# Fitting a minibinder to a strand edge of a HIT domain-containing protein

This site on a HIT domain-containing protein poses a mixed chemical problem. A strand edge offers backbone hydrogen bonds, while nearby nonpolar side chains lie beside charged arginines, and one small binder has to accommodate them all.

Target sequence: MSLISQRVELARQGANDKVICRMASGWAVMGDVQFLEGYCLLLPDPVVASLNDLDAQARATYLLDMARIGDALLEATGALRINYEILGNSEPELHCHIFPRYASEPEGKRRMPVWFYDWKTAPPYVEAEHGPLRQQLARILAGQL

Starting binder: YKIIISRRALRKIKRDLNEDDRKEIYEFFEEVAEFFVKKDIKNALLIHNTEFGGHDYDFLINISYDEDEDEFYFRIYIL

A model of the two together, with the target as the first chain:
Amino acid sequence: MSLISQRVELARQGANDKVICRMASGWAVMGDVQFLEGYCLLLPDPVVASLNDLDAQARATYLLDMARIGDALLEATGALRINYEILGNSEPELHCHIFPRYASEPEGKRRMPVWFYDWKTAPPYVEAEHGPLRQQLARILAGQL
Amino acid sequence: YKIIISRRALRKIKRDLNEDDRKEIYEFFEEVAEFFVKKDIKNALLIHNTEFGGHDYDFLINISYDEDEDEFYFRIYIL
């Protein structure tokens, strides 16, 4: 069972402690690391291999849900911009990374994709520290659902 | 690798930016491409919002790898 499938199954069971909320296309979840505070993912449910495996309606819903999470991040944080990334290399099943971007980021990093950061030393998600933002995002997104 | 900028995106860049800022944005595309090749990321879609020359850009960057040519392609669009 892949990592994405495991996380979706835990979300379905109410056992994924990083879940923000259920969305029409799947699950909004906090990222495992928070070097950019508010980093989220959208995990499709049902799990699919790629964006192109979604039919037109399901794909439109997924893309809209990505943008809705981005809107919630802009409301909840001081982010200037939102970056979205779908990568298929190490995690073969569809998931979208959603990154708030901040003026406080180092100049050499701010314009670049977030993979220019050192992910190996990134601070982890900690419920005591990041849980309030997760709950705020859940409230905002519930107001849109 | 090969960087392919859509015709519409090229027109917008040339319209918006002076020569120095255009050089900066093209260097950005090269730097991103070099990084993704170094990390061997063969399949990605980025919606990357950033600023050049006082203009906000929403780049859609599609990364693919052609196994027959042994070549990475970076297709760049502005939304």

Every structure and binding outcome here is a computed prediction, and none comes from an experiment.

The binder's second strand pairs with the target strand around Y84 and I86, and its second helix lies across target M112, P113, W115 and F116. Each candidate is built on the current lead and compared with it, and its swaps carry forward only if it does better.

## F35→M and H48→T

Binder F35, in the second helix, rests on target W115 and F116. Binder H48, in the second strand, hydrogen-bonds to target N83 and the R111 backbone and touches M112 and P113. With these swaps, the binder is expected to bind far less tightly. No reliable complex emerges. Threonine may be too short to reach histidine's partners, though the swaps cannot be separated.

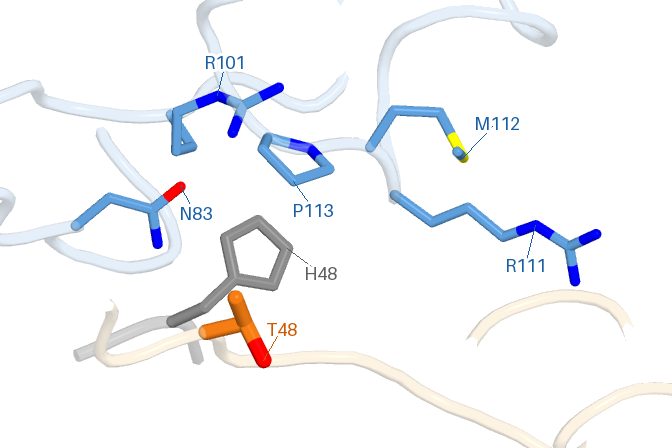
H48→T beside target N83, R111, M112 and P113, with the old side chain gray, the new one orange and target residues blue. Dashes in these pictures mark polar contacts in a single prediction; the text goes by what most predictions agree on, which may be fewer bonds.

## L46→M, I47→V and T50→F

Along the binder's second strand, L46 touches target E85, I47 pairs with and leans on target Y84, and T50 grazes target R81 and R111. The predicted verdict is greatly reduced binding. The binder's placement is uncertain, perhaps because reshaping these side chains together upsets the strand pairing.

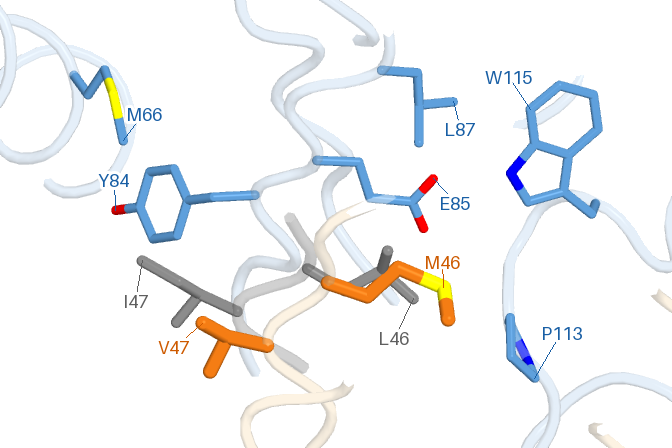
L46→M and I47→V near target M66, Y84, E85 and P113.

## F36→Q, L46→I and I47→L

Binder helix residue F36 brushes target L87 and W115, while binder L46 and I47 meet target E85 and Y84. Under this variant, interaction is predicted to be strongly disfavoured. There is no dependable bound arrangement. The strand stays nonpolar, so altered branching or the polar glutamine in the helix could be responsible.

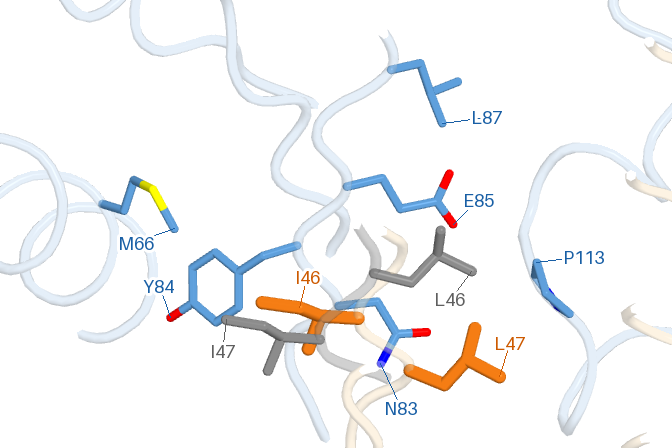
L46→I and I47→L, overlaid on the current lead's pose, near target Y84, E85 and L87.

## E31→Y, D40→E and I47→V

The binder's helical E31 lies against target M112 and F116, its loop residue D40 bonds through the backbone to target N89, and its I47 meets target Y84. With these swaps, the binder is expected to bind less tightly. Its new contacts are unresolved. Valine may cover Y84 less fully, but either companion swap could contribute.

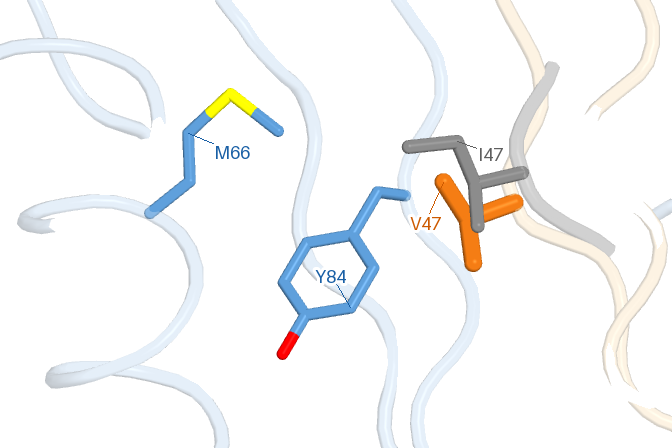
I47→V beside target M66 and Y84.

## F28→E and I41→E

Binder F28 presses on target M112 from the helix, and binder loop residue I41 skims target N89. The computed verdict is sharply reduced binding. No convincing placement appears. A carboxylate is costly to bury against methionine, which makes F28→E a plausible cause, although both swaps add negative charge.

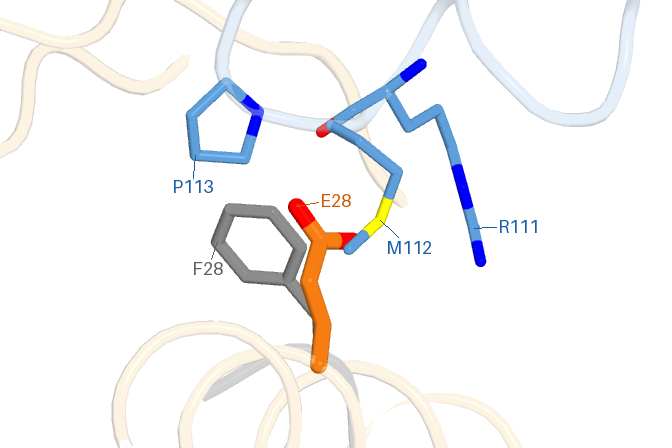
F28→E near target R111, M112 and P113.

## N49→D and T50→I

Binder strand residue N49 hydrogen-bonds to target R81 and, through its backbone, to N83. Its neighbour T50 only just reaches target R81 and R111. Under this variant, interaction is predicted to be essentially unaffected.

Binder D49 forms a salt bridge with R81 and keeps the backbone bond, and I50 settles against R111, but binder H48 loses touch with target M112. Gains and losses may cancel, and an ion pair near solvent often adds little over a hydrogen bond. Neither swap is kept.

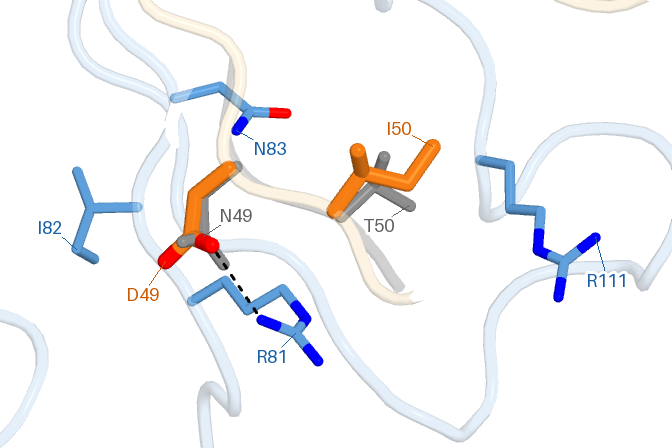
N49→D and T50→I with target R81, N83 and R111.

## I41→S and T50→W

Both binder residues make only glancing contact, I41 with target N89 and T50 with target R81 and R111. With these swaps, the binder is expected to bind much less tightly. The complex is poorly defined. Tryptophan may crowd the arginines, or serine may deprive the loop of nonpolar support.

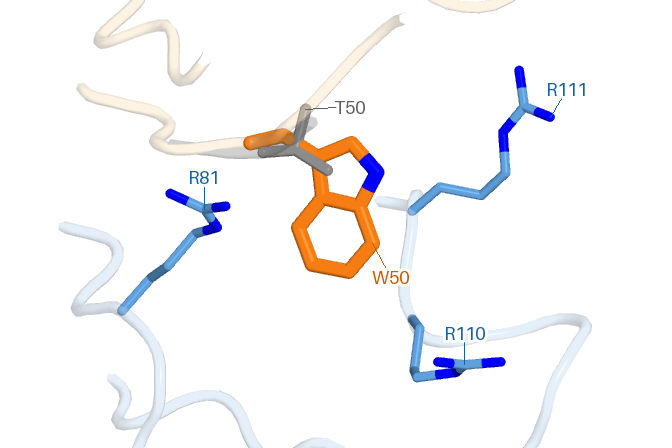
T50→W near target R81, R110 and R111.

## D16→E, F35→I and K42→M

Binder D16, in the first helix, has no lasting target contact. Binder F35 covers target W115 and F116, and the loop backbone at binder K42 bonds to target N89. The predicted verdict is improved binding, and all three swaps enter the current lead.

E16 still makes no steady contact, I35 and M42 retain their predecessors' partners, and binder I41 now reaches target W115. The smaller isoleucine may let helix and loop close around that ring, but no swap can be credited individually.

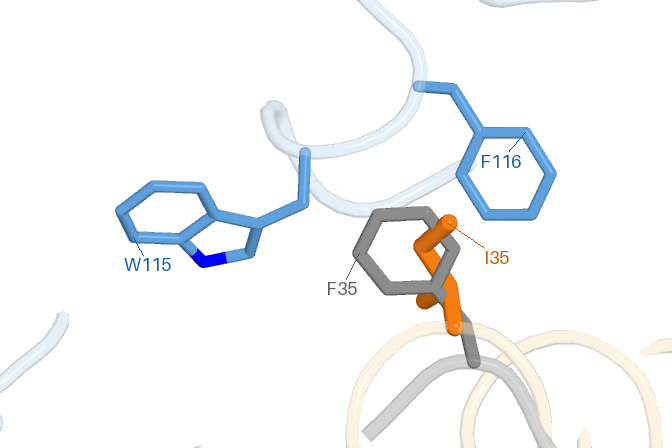
F35→I against target W115 and F116.

## L45→T, H48→F and T50→L

In the current lead's second strand, L45 pairs with the target I86 backbone, H48 bonds to target N83 and the R111 backbone, and T50 now rests on R111. Under this variant, interaction is expected to be heavily disfavoured. No trustworthy geometry results. Phenylalanine keeps a ring but cannot make histidine's side-chain hydrogen bonds, a likely part of the loss.

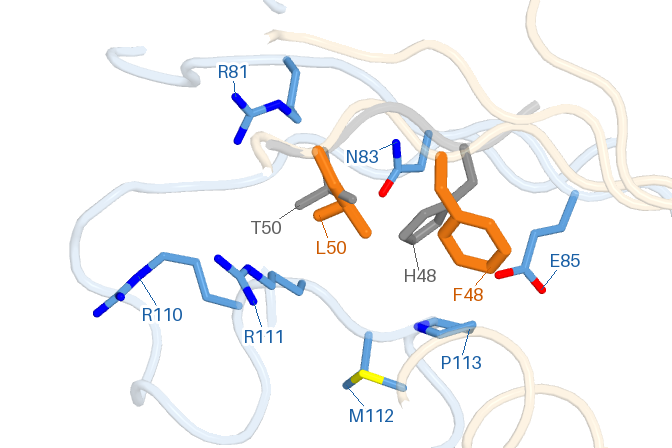
H48→F and T50→L, superimposed on the current lead's pose, near target R81, N83 and R111.

## E31→A and L46→F

Binder E31 touches target M112, and binder L46 lies against target E85. With these swaps, the binder is expected to bind far more weakly. Its position cannot be assigned with confidence. A rigid phenyl ring may fit poorly beside the paired strands, though this candidate alone cannot clear the alanine.

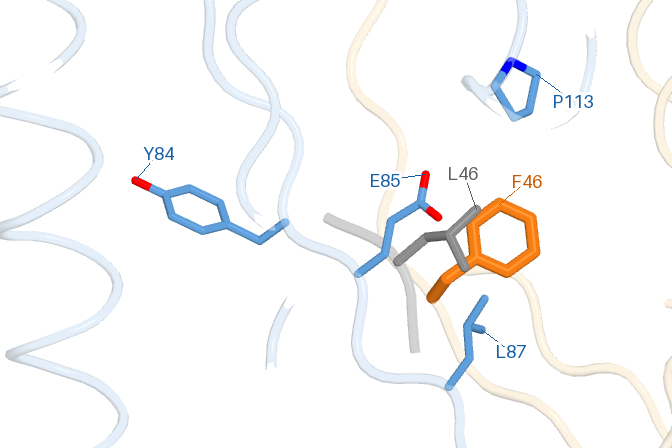
L46→F among target Y84, E85, L87 and P113.

## E31→Y, F36→S and A44→W

On the binder's helix, E31 meets target M112 and F36 now sits against target P113 and W115. Binder strand residue A44 lightly touches target I86 and L87. The modelled verdict is severely reduced binding. No clear docking emerges. Serine gives up an aromatic surface, and the added rings may demand more room than exists.

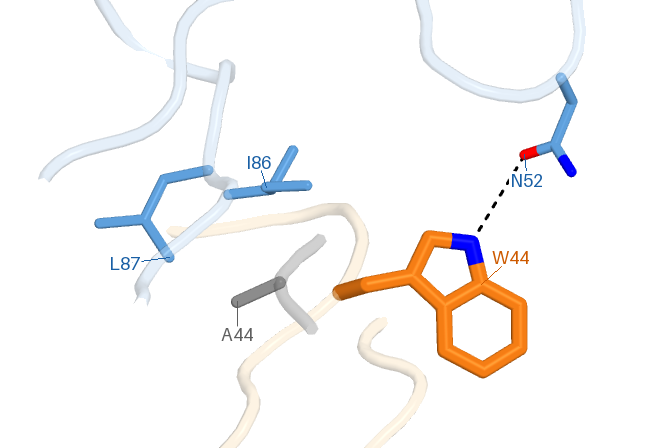
A44→W near target N52, I86 and L87.

## F28→Y, E31→K and E51→P

Binder F28 and E31 both contact target M112, and the strand backbone at binder E51 bonds to target R111. Under this variant, interaction is predicted to be disfavoured.

Y28 and K31 still touch M112, while P51 rests on target R81 and R111 without the backbone bond. Binder H48 shifts to target E85, losing its bonds to N83 and R111 and its contact with M112. Proline restricts the backbone and lacks an amide hydrogen, so it may distort this end of the strand.

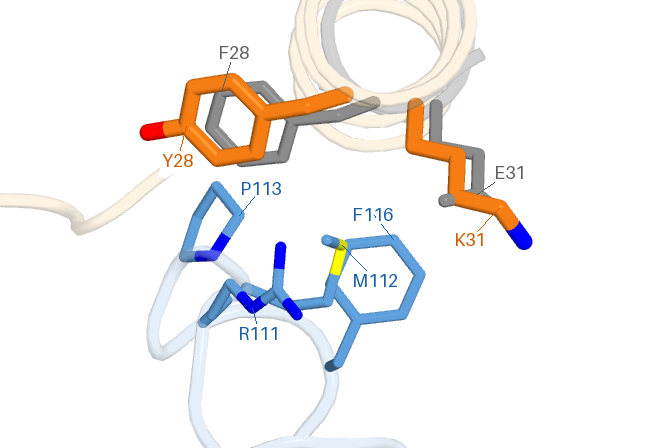
F28→Y and E31→K near target M112, P113 and F116.

## M42→S and L46→H

Binder M42 bonds through its backbone to target N89, and binder L46 leans on target E85. With these swaps, the binder is expected to hold on much less tightly. The bound structure is uncertain. Serine can in principle make the same backbone bond, so suspicion falls more on the polar ring replacing leucine.

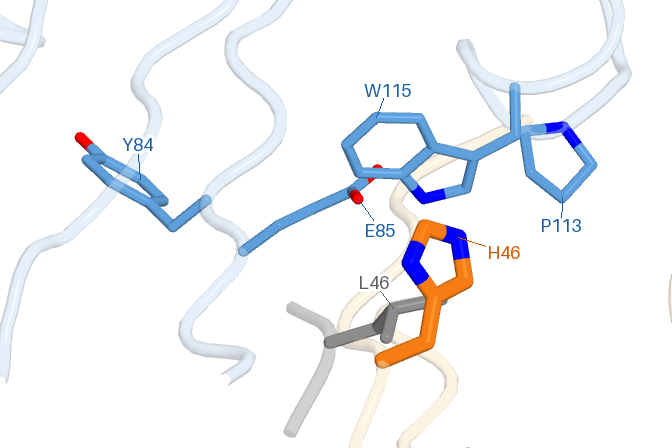
L46→H near target Y84, E85, P113 and W115.

## F28→L, I41→Q and F52→E

Binder F28 contacts target M112, binder I41 contacts target W115, and binder strand residue F52 lies against target R111. The computed verdict is a large reduction in binding. No settled interface is found. Each swap trims nonpolar surface, and any attraction between glutamate and R111 apparently fails to compensate.

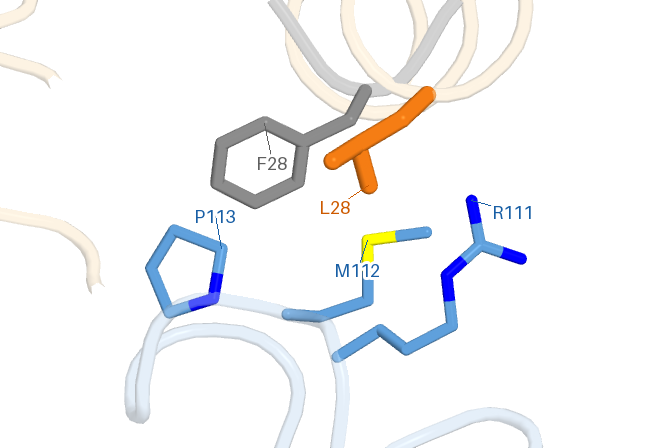
F28→L beside target R111, M112 and P113.

## E31→A and D58→W

Binder E31 rests on target M112, while D58, in the binder's third strand, has no persistent target partner. Under this variant, interaction is predicted to be favoured, and both swaps join the current lead.

A31 still touches M112, W58 only brushes target I82 and Y84, and binder H48 loses its M112 contact. These changes do not readily explain the gain, though removing charge near nonpolar surface may help. Alanine's acceptability here points to L46→F as the likelier liability in their earlier pairing.

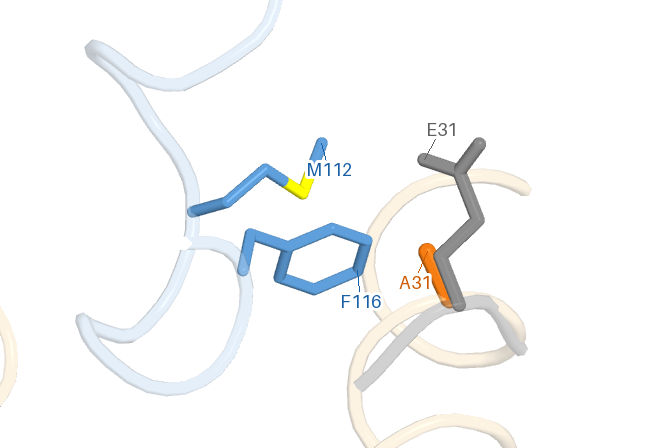
E31→A near target M112 and F116.

## N43→S and L46→A

Binder loop residue N43 touches target G88 and pairs with its backbone, and binder L46 meets target E85. With these swaps, the binder is expected to bind less tightly. S43 and A46 preserve those contacts, but binder N49 loses its hydrogen bond to target R81. Smaller side chains may support the strand less firmly, with effects further along it.

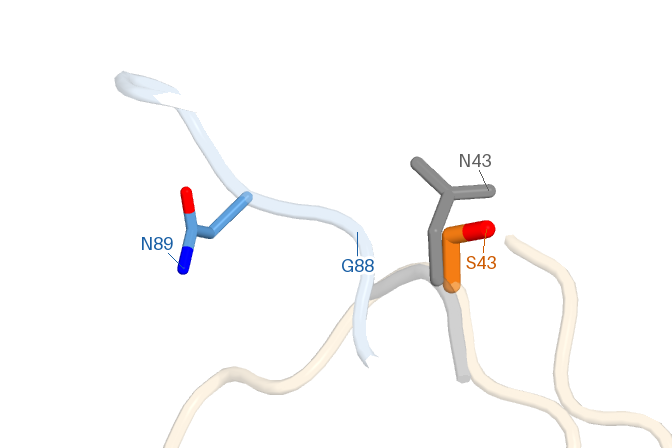
N43→S beside target G88 and N89.

## I47→K, H48→K and D56→Y

Binder I47 pairs with target Y84, binder H48 bonds to target N83 and R111, and D56, on the binder's third strand, forms a salt bridge with target R81. The predicted verdict is greatly weakened binding. No credible complex is obtained. Adding lysines and removing an acid near the target's arginines probably creates repulsion, on top of any lost packing.

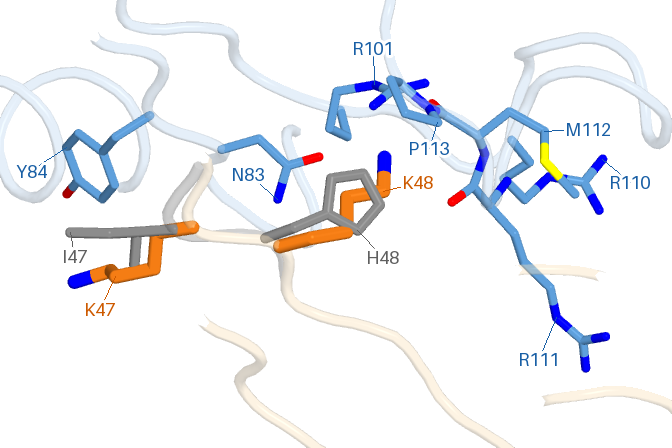
H48→K and I47→K, laid over the current lead's pose, near target N83, Y84, R101 and R111.

## I35→V and A44→D

Binder I35 lies on target W115 and F116, and binder A44 now sits against target L87. Under this variant, interaction is expected to be strongly disfavoured. The binding geometry is unresolved. Aspartate would put a charge against leucine, and valine may cover the aromatic pair less well.

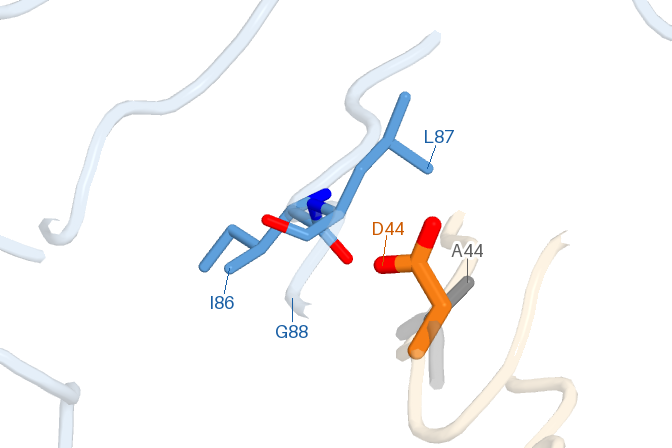
A44→D, placed on the current lead's pose, beside target I86, L87 and G88.

## The resulting binder and the target's preferences

The best design carries D16→E, E31→A, F35→I, K42→M and D58→W. It is predicted to bind far better than the starting binder, with a confidently modelled interface.

Final binder: YKIIISRRALRKIKRELNEDDRKEIYEFFEAVAEIFVKKDIMNALLIHNTEFGGHDYWFLINISYDEDEDEFYFRIYIL

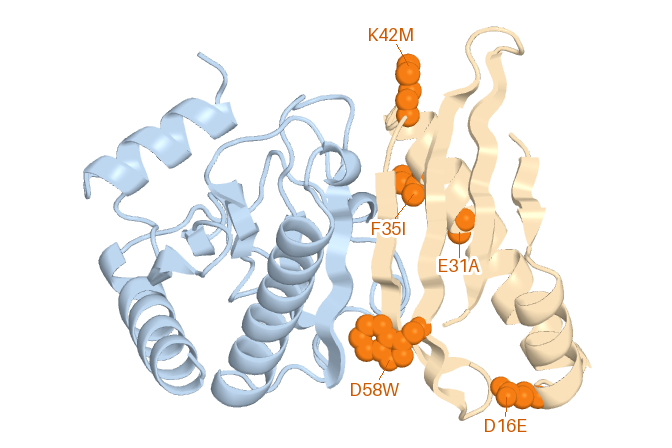
The whole final complex, with the target pale blue, the binder pale orange and side chains that differ from the start as orange spheres.

The predictions favour a binder whose backbone at N43, L45 and I47 pairs with target G88, I86 and Y84. Side-chain shape along this stretch appears to matter too: a small alanine at 44, leucine at 46, isoleucine at 47 and a hydrogen-bonding histidine at 48. Every candidate altering one of these four fares worse, although always alongside other swaps.

Over target M112, P113, W115 and F116, the favoured binder surface is nonpolar, with aromatic F28 and F36, compact A31 and V32, and branched I35 and I41. Target R81 is met by binder N49 and acidic D56, and target R111 by acidic E24, the E51 backbone and packing from T50 and F52. Aspartate at binder position 49 with isoleucine at 50 is tolerated.

Because the swaps come in groups, the warnings are inferences. The predictions argue against large rings at binder positions 44, 46 and 50, proline at 51, polar or charged replacements at 28, 36, 41 and 44, and added positive charge near the target's arginines.